What a minibinder needs against UPF0102 protein EDD28_3362

The target is UPF0102 protein EDD28_3362, from Actinomycetes: MAAKDTLGRRGEDLAVAWAQEQGWSVLARNWRGERGEIDVVARDGDCLVVLEVKTRSSMVLGGPLAAVTPRKLARLRLLTGEWLARADEAGSSEAQGTGGRARGRGGGPSDVRIDVLGILWPDGSEPRLVHVRGAG
The starting design is a minibinder of 82 residues: MKYKLVEFDLSGDTPEAYLRAVLKLYKLISDDDDGELTEEEVEYFEQMIEILKNIAKFLIENVDEDLYEEMLKIVKKKRRKQ

The predicted pose of the binder on its target:
Amino acid sequence: MAAKDTLGRRGEDLAVAWAQEQGWSVLARNWRGERGEIDVVARDGDCLVVLEVKTRSSMVLGGPLAAVTPRKLARLRLLTGEWLARADEAGSSEAQGTGGRARGRGGGPSDVRIDVLGILWPDGSEPRLVHVRGAG
Amino acid sequence: MKYKLVEFDLSGDTPEAYLRAVLKLYKLISDDDDGELTEEEVEYFEQMIEILKNIAKFLIENVDEDLYEEMLKIVKKKRRKQ
Repeated sequence: MAAKDTLGRRGEDLAVAWAQEQGWSVLARNWRGERGEIDVVARDGDCLVVLEVKTRSSMVLGGPLAAVTPRKLARLRLLTGEWLARADEAGSSEAQGTGGRARGRGGGPSDVRIDVLGILWPDGSEPRLVHVRGAG
Repeated sequence: MKYKLVEFDLSGDTPEAYLRAVLKLYKLISDDDDGELTEEEVEYFEQMIEILKNIAKFLIENVDEDLYEEMLKIVKKKRRKQ
């Protein structure tokens, strides 16, 4: 249990470093919504990226992508909407005006994407990253 | 930090995108003449192949009629190129 938590944290640290190397702006880590948690929220230029990170040290218990299911992706889509709604509320509060609240009224990024980063990271070895762009 | 990266683009969420990713993974495994891939990495890619194939199958089986007809056109076009 403790080793599993440590590996997951190392994987998330690597994912953030990797995302920054791609030129992404990391907006949040372990962002908690009502429906669960987003591992990394970032911007790739004008595109909002919700990044799910899974790390395993071996294939013994299934690989890093075994736990990324259609149900998880659907939950991530709901969480993405929740994140965007909170960002829109914050923008409206700053404006203090009678700004519109209709969907798509210029309140966010030009595109939204859910990505998965699966990391196979054996002890003492170089990690293998598999980046699935646009998984959901 | 040093790492090895493989990337796939599944934007558009079409069966074709998923099948292209499957093909790329098969090629990575088959083209590994130098043995750069460990047994665990091969297993990882093979597991990913199965996941992507299952998603593609799900999309084909659950698409509306218009999308299904469009995919049929793609399949028929590829057969003619043989």

Every structure and every effect described here was computed, the effects from scores of the modelled interface; nothing was measured in an experiment, and whether any of these designs really binds is unknown.

1. The starting design is the first current lead. Its K4 lies on strand 1, where it packs against the target's E126 and R128 and pairs backbone to backbone with P127 and L129. Its positive charge is also close to that of R128. What happens with the mutation K4Y, which swaps that charge for an aromatic ring?
Prediction: K4Y scores below the current lead, which stays as it is. The model finds no pose it can trust, so no new contacts can be read. A likely reason is that lysine's positive charge suits the neighboring E126, and tyrosine gives that charge up.

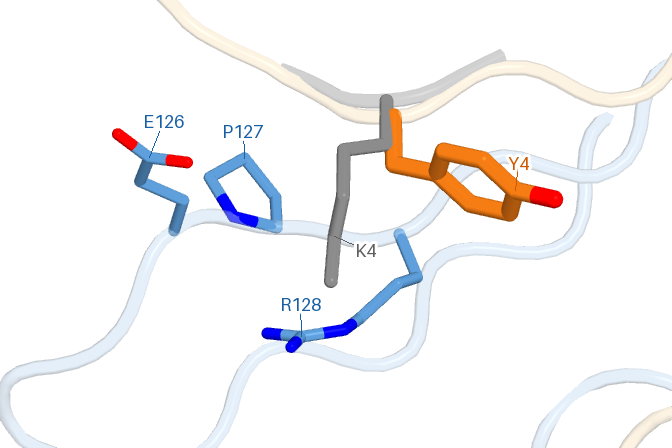
Close-up of K4Y, with the old side chain in gray, the new one in orange and the target's E126, P127 and R128 in blue. These views use one predicted model apiece and draw its polar contacts as dashes; only those that persist from model to model count as bonds in the text.

2. Y18 sits on helix 1 of the binder, and its side chain hydrogen-bonds to the backbone of the target's A135. Can an aspartate do the job there, as in the mutation Y18D?
Prediction: the change is computed to be unfavorable, and the current lead is kept. Again the modelled pose is too uncertain to show what D18 touches. Aspartate is smaller than tyrosine and negatively charged, which may suit this spot poorly, but the contacts cannot confirm it.

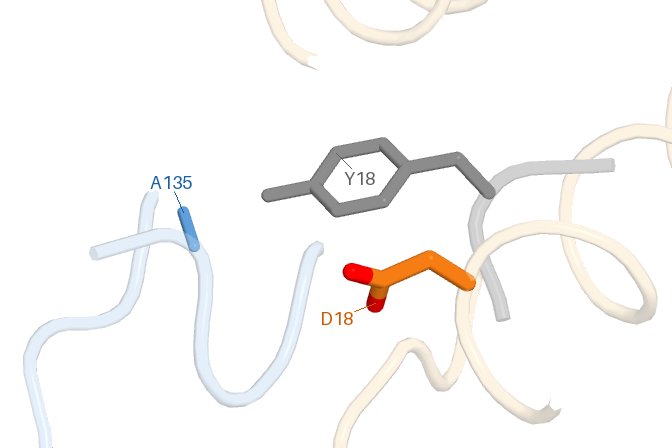
Close-up of Y18D, with the variant laid onto the earlier design's pose and the target's A135 drawn.

3. On helix 2, E43 packs against the target's M59. The mutation E43L replaces a charged side chain with a nonpolar one. Does the interface notice?
Prediction: E43L scores above the current lead and takes its place. L43 still packs on M59, so its own contact does not explain the gain. Nearby, the binder's E40 now also packs on M59 and hydrogen-bonds to its backbone, while Y18 loses its hydrogen bond to A135. The new contacts at E40 may contribute, though this is only an inference.

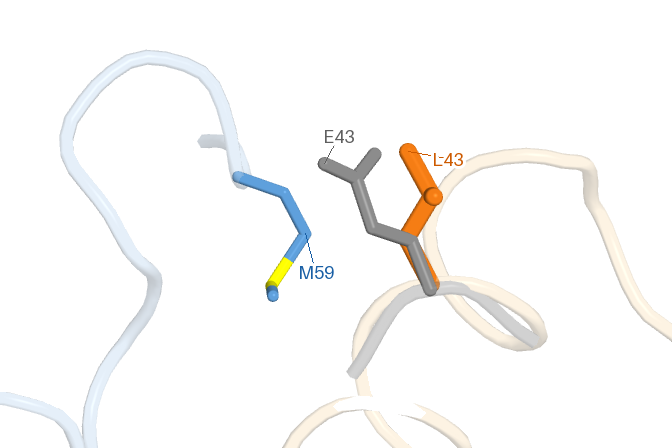
Close-up of E43L beside the target's M59.

4. One helical turn or so further along, M48 packs on the target's L65 and V130. The mutation M48I trades one nonpolar side chain for another. Should so modest a swap matter?
Prediction: predicted affinity increases by a large step, and M48I joins the current lead. I48 touches the same two residues, L65 and V130, and the binder's F8 gains packing on V132. Isoleucine is less flexible than methionine, which may help it settle among nonpolar neighbors, but the contacts alone do not account for a gain of this size.

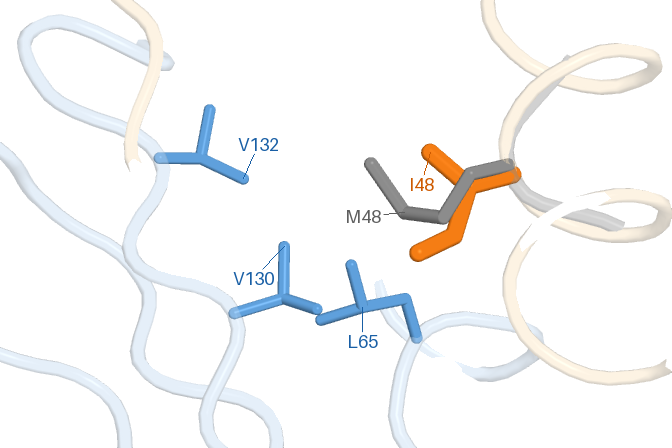
Close-up of M48I, with the target's L65, V130 and V132 drawn.

5. Y3 lies in the loop before strand 1. It packs on the target's W18, P127 and L129 and hydrogen-bonds to E21, and its backbone hydrogen-bonds to E126. What becomes of all this with the mutation Y3K?
Prediction: the mutation is computed to be favorable, and the lead now carries K3. Yet K3 itself makes only a slight contact with R128, and the whole pose shifts. E40 gains packing on P122 and a hydrogen bond to S125, and Y44 hydrogen-bonds to the backbone of L129. In exchange, M1 loses L14, while K2 and K4 lose E126. The gain probably comes from the new pose rather than from lysine's own contact, since lysine and R128 are both positive.

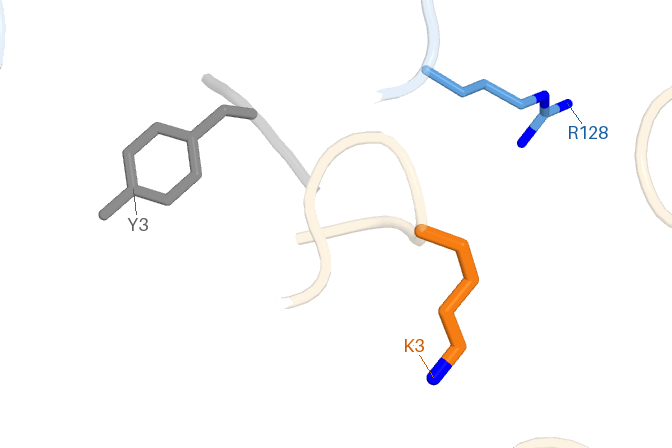
Close-up of Y3K, with the old binder laid onto the new pose and the target's R128 drawn.

6. Further down helix 2, N54 packs on the target's V68 and P70, and its side chain hydrogen-bonds to the backbone of V68. Histidine is also polar, so can the mutation N54H stand in?
Prediction: N54H scores far below the current lead, which does not change. No reliable pose emerges, so the fate of the V68 hydrogen bond is unknown. Histidine is bulkier than asparagine, and the likely trouble is that this site has little room for the extra size.

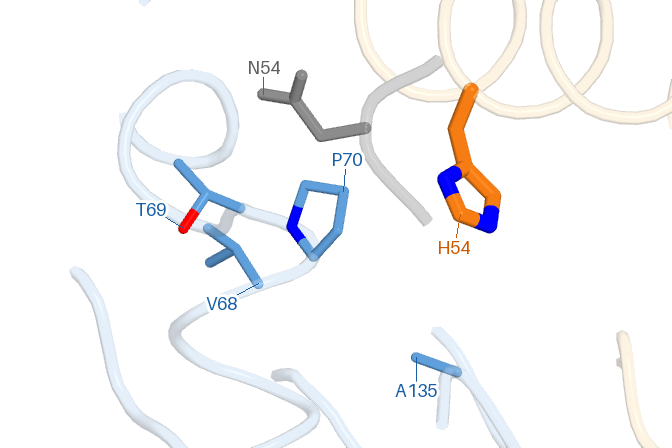
Close-up of N54H, with the target's V68, T69, P70 and A135 drawn.

7. L67, on helix 3, has no steady contact with the target. Is a position like that free to change, for instance by the mutation L67M?
Prediction: predicted affinity decreases sharply, and the current lead stands. M67 does not touch the target either, but the pose shifts. K3 forms a salt bridge with E21 and K4 packs on R128 despite their like charges, while E40 loses P122 and S125 and Y44 loses its hydrogen bond to L129. The effect must be indirect, perhaps through those lost helix 2 contacts.

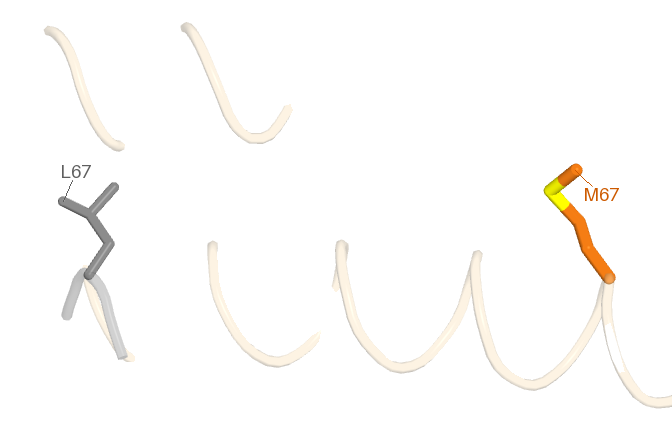
Close-up of L67M, with the old binder laid onto the new pose; no target residue is close enough to be drawn.

8. Back to strand 1. In the current lead, K4 keeps a backbone-to-backbone hydrogen bond with the target's L129. Tyrosine has been tried here; what about a purely nonpolar side chain, the mutation K4I?
Prediction: K4I is computed to be strongly unfavorable, and K4 is retained. The model cannot place the variant with confidence. As with K4Y, the positive charge is gone from a stretch that faces E126, and isoleucine offers nothing polar in its place, which is a plausible cause.

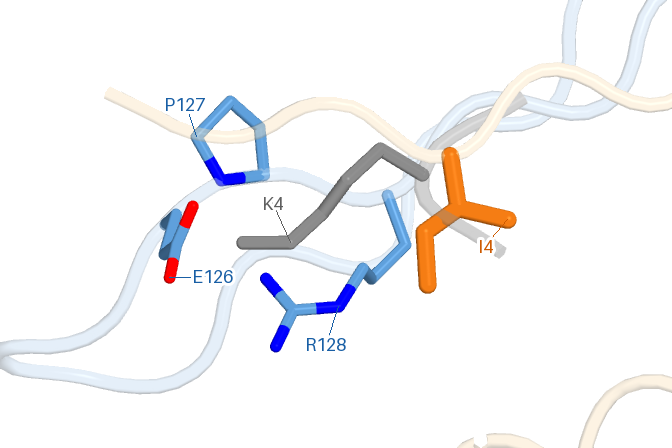
Close-up of K4I, with the target's E126, P127 and R128 drawn.

9. E65, on helix 3, is another residue without steady contact with the target. What does the mutation E65L do there?
Prediction: the variant scores far below the current lead, so E65 remains. The pose is not dependable, and no target contact explains the loss. Replacing a charged side chain with a nonpolar one may disturb the binder itself, but that is a guess.

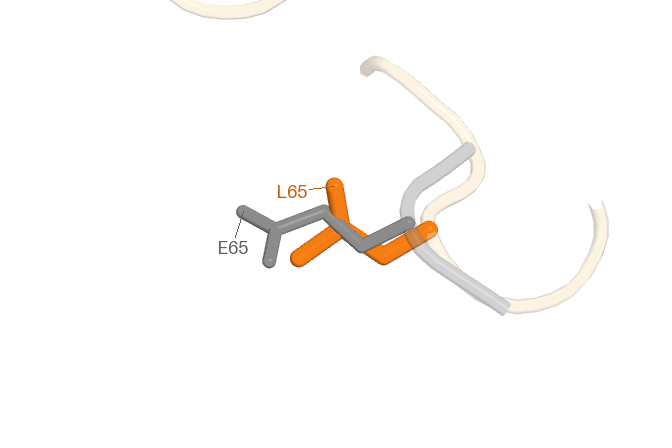
Close-up of E65L, with the variant laid onto the earlier design's pose; no target residue is close enough to be drawn.

10. Now two mutations on helix 2 arrive together, I48V and F58L. I48 packs on the target's V130, and F58 covers a wide patch made of P70, L73, A74, R77 and G136. Can both side chains shrink at once?
Prediction: predicted affinity decreases by a large margin, and the current lead is unchanged. V48 packs on L65 instead, and L58 has no steady contact left. The pose shifts too: F8 loses V132 and E40 loses P122 and S125, while K4 packs on R128 and E7 on H131. The loss of F58's broad aromatic packing is a natural suspect, but the two mutations were not tested apart, so neither can be blamed alone.

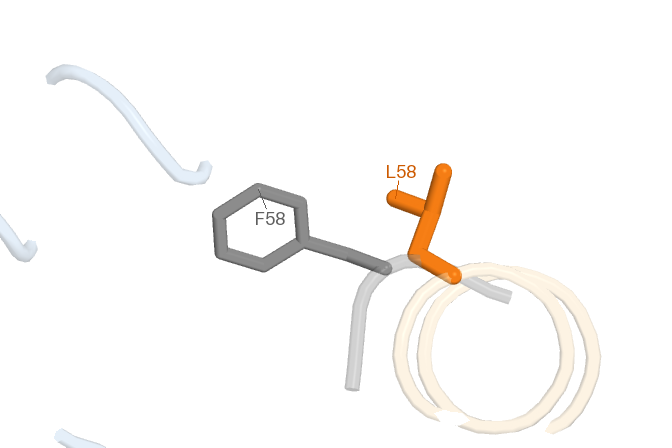
Close-up of F58L, with the old binder laid onto the new pose; no target residue is close enough to be drawn.

11. Another pair follows, K3Y and Q47M. K3 only grazes the target's R128, and Q47, on helix 2, packs on R56. The first mutation restores the tyrosine of the starting design; the second makes a polar side chain nonpolar. Do they help in company?
Prediction: the pair scores above the current lead, and both mutations are carried forward. Y3 packs on W18, E21, P127 and L129 and hydrogen-bonds to E21. M47 packs on R56, G118, I119 and L120, and M1 now reaches L14, A17 and W18. More nonpolar and aromatic packing is the likely reason, though the share owed to each mutation is unknown.

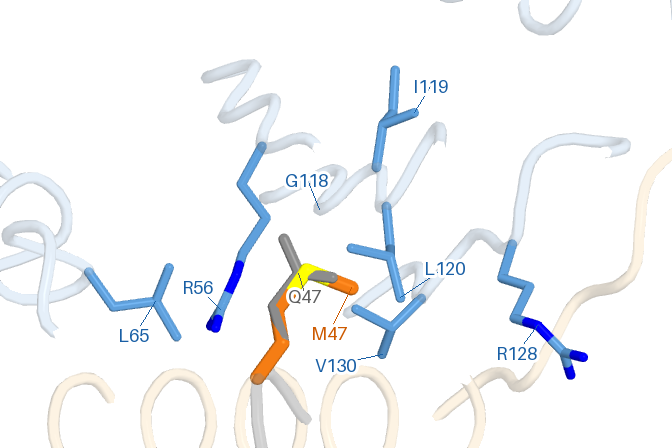
Close-up of Q47M, with the target's R56, L65, G118, I119, L120, R128 and V130 drawn.

12. Y44, in the middle of helix 2, packs on the target's R128 and L129 and hydrogen-bonds through its side chain to the backbone of L129. Glutamate could offer R128 an opposite charge. Is that enough for the mutation Y44E?
Prediction: no, Y44E is computed to be heavily unfavorable, and the current lead holds. The pose cannot be trusted, so any pairing with R128 stays unseen. Glutamate has no aromatic ring to pack with, and that is probably what costs the design.

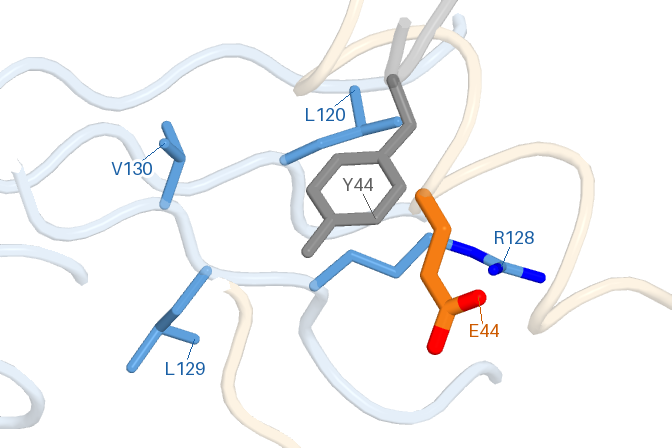
Close-up of Y44E, with the variant laid onto the earlier design's pose and the target's L120, R128, L129 and V130 drawn.

13. E40, near the start of helix 2, packs on the target's P122, hydrogen-bonds to S125 and forms a salt bridge with R128. The mutation E40N removes the charge. How much is that salt bridge worth?
Prediction: the score hardly moves, and the current lead keeps E40. N40 still packs on P122, but the hydrogen bond and the salt bridge are gone. The inference is that these polar contacts add little on balance in the calculation, however good they look.

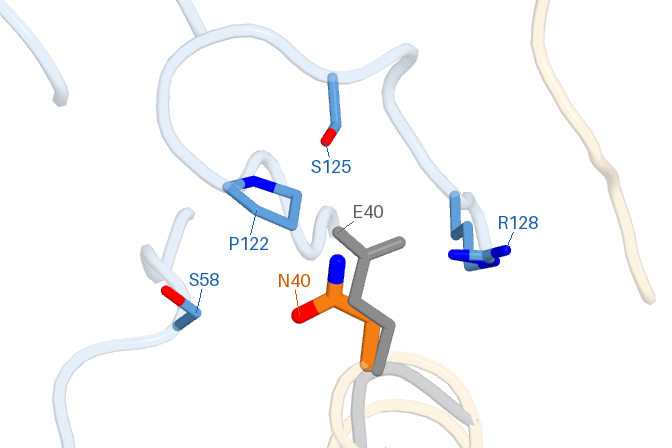
Close-up of E40N, with the target's S58, P122, S125 and R128 drawn.

14. Two neighbors change together, Y3R and K4N. Y3 packs on the target's W18, E21, P127 and L129 and hydrogen-bonds to E21; K4 packs on E126 and R128 and pairs through its backbone with P127 and L129. Arginine could meet E21 with an opposite charge. Is that a good trade?
Prediction: the double mutant scores far below the current lead, which is kept. R3 does form a salt bridge with E21, but its other packing is lost. N4 packs on R128 and keeps only the backbone pairing with L129. M1 loses L14, A17 and W18, while E50 gains P64. The new salt bridge apparently does not repay the lost packing, though the pair leaves each mutation's share open.

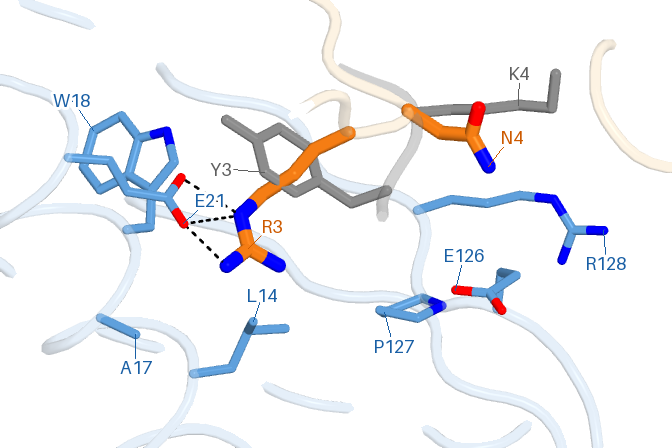
Close-up of Y3R and K4N, with the target's L14, A17, W18, E21, E126, P127 and R128 drawn.

15. Y68, on helix 3, makes no steady contact with the target. Does the mutation Y68I pass unnoticed?
Prediction: predicted affinity decreases greatly, and Y68 stays in the current lead. I68 does not touch the target either. Elsewhere, M1 loses W18, K4 loses R128 and F8 loses V130, while Y44 gains V130 and M47 gains M59 and P64. These mixed changes do not clearly explain so large a drop; the tyrosine may matter inside the binder.

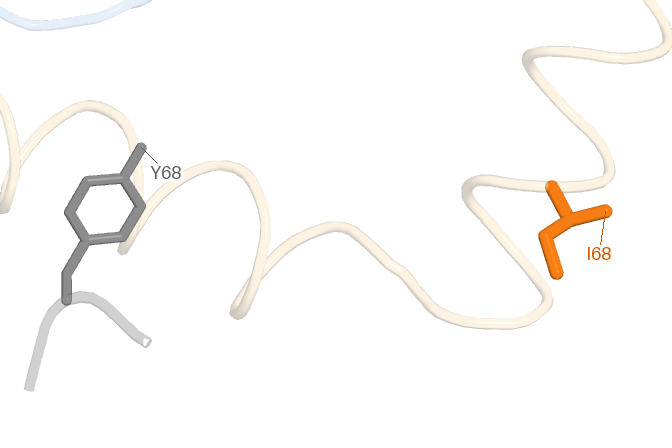
Close-up of Y68I, with the old binder laid onto the new pose; no target residue is close enough to be drawn.

16. On strand 1, E7 hydrogen-bonds to the target's H131. Serine is polar as well, but shorter and uncharged. Can the mutation E7S keep the link?
Prediction: E7S is computed to be strongly unfavorable, and the current lead remains. S7 has only a faint contact with H131, and the hydrogen bond is gone. M1 loses A17 and W18 and K4 loses R128, while M1 gains W121, K2 gains E126 and M47 gains M59. Serine is probably too short to replace glutamate here.

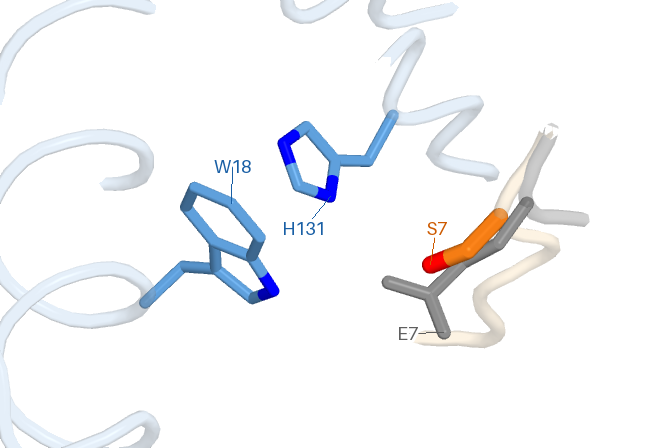
Close-up of E7S, with the target's W18 and H131 drawn.

17. L43, itself the product of an earlier mutation, now packs on the target's L61 and L120. What if a negative charge returns in a shorter form, as L43D?
Prediction: the variant comes out level with the current lead, so L43 stays. D43 packs on S58, M59 and L120, and its side chain hydrogen-bonds to the backbone of M59; E46 also gains M59. It seems that polar contacts here make up for the nonpolar ones given up.

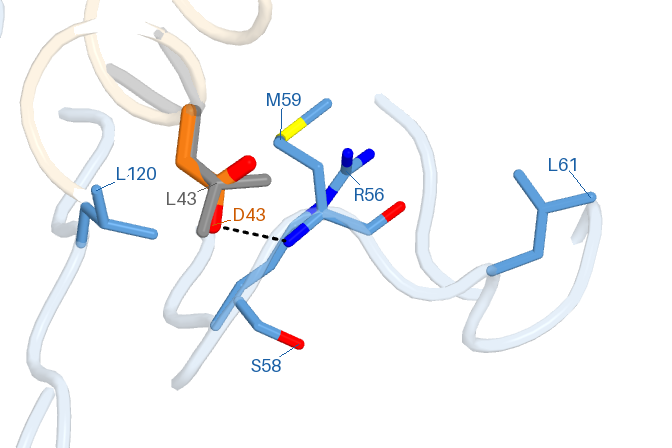
Close-up of L43D, with the target's R56, S58, M59, L61 and L120 drawn.

The overall best is therefore the lead set by K3Y with Q47M. It differs from the starting design by E43L, Q47M and M48I, with Y3 back in place, and it is computed to be far better than the start.

The final design is: MKYKLVEFDLSGDTPEAYLRAVLKLYKLISDDDDGELTEEEVLYFEMIIEILKNIAKFLIENVDEDLYEEMLKIVKKKRRKQ

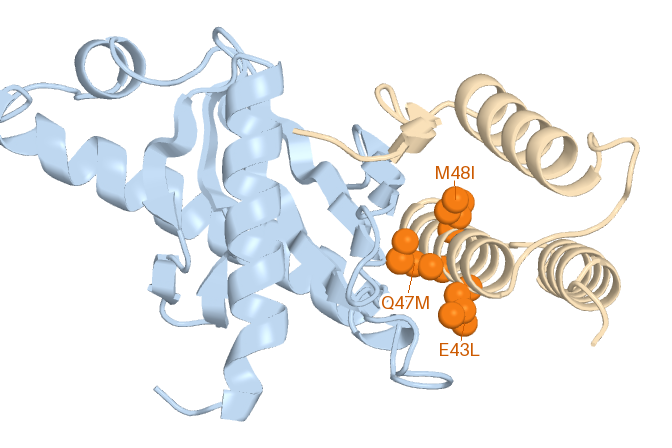
The whole final complex, with the target in pale blue, the binder in pale orange and the side chains that differ from the start as orange spheres.

What does this target want from a binder? The predictions favor a strand that pairs with the target's own. In the final model, the backbones of K4, V6, F8 and L10 pair with the target's stretch from P127 to R133. Along that strand, position 4 favors lysine: tyrosine and isoleucine both score lower, and asparagine does so in company with Y3R. Position 7 favors glutamate, which hydrogen-bonds to H131; serine falls short.

At position 3, an aromatic side chain suits W18, P127 and L129 and can also bond to E21. The preference depends on context, since lysine scores better in an earlier lead, and tyrosine returns only alongside Q47M.

Helix 2 supplies a largely nonpolar face. Position 48 favors isoleucine over methionine; valine is tried only together with F58L. Position 47 appears to welcome methionine over R56 and I119, though that gain is shared with K3Y. Position 44 favors tyrosine over glutamate, position 54 favors asparagine over histidine, and position 58 probably needs its broad aromatic ring. L52 and I55 also pack on nonpolar target residues, but they are untested. Positions 40 and 43 are more forgiving: asparagine matches glutamate at 40, and aspartate matches leucine at 43.

The predictions advise against giving up packing for a new charge, as Y44E and the pair Y3R and K4N suggest. They also advise against treating residues that miss the target as free to change: L67M, E65L and Y68I all score far lower. Y18 deserves similar care, since Y18D scores lower even though later leads do without its hydrogen bond to A135.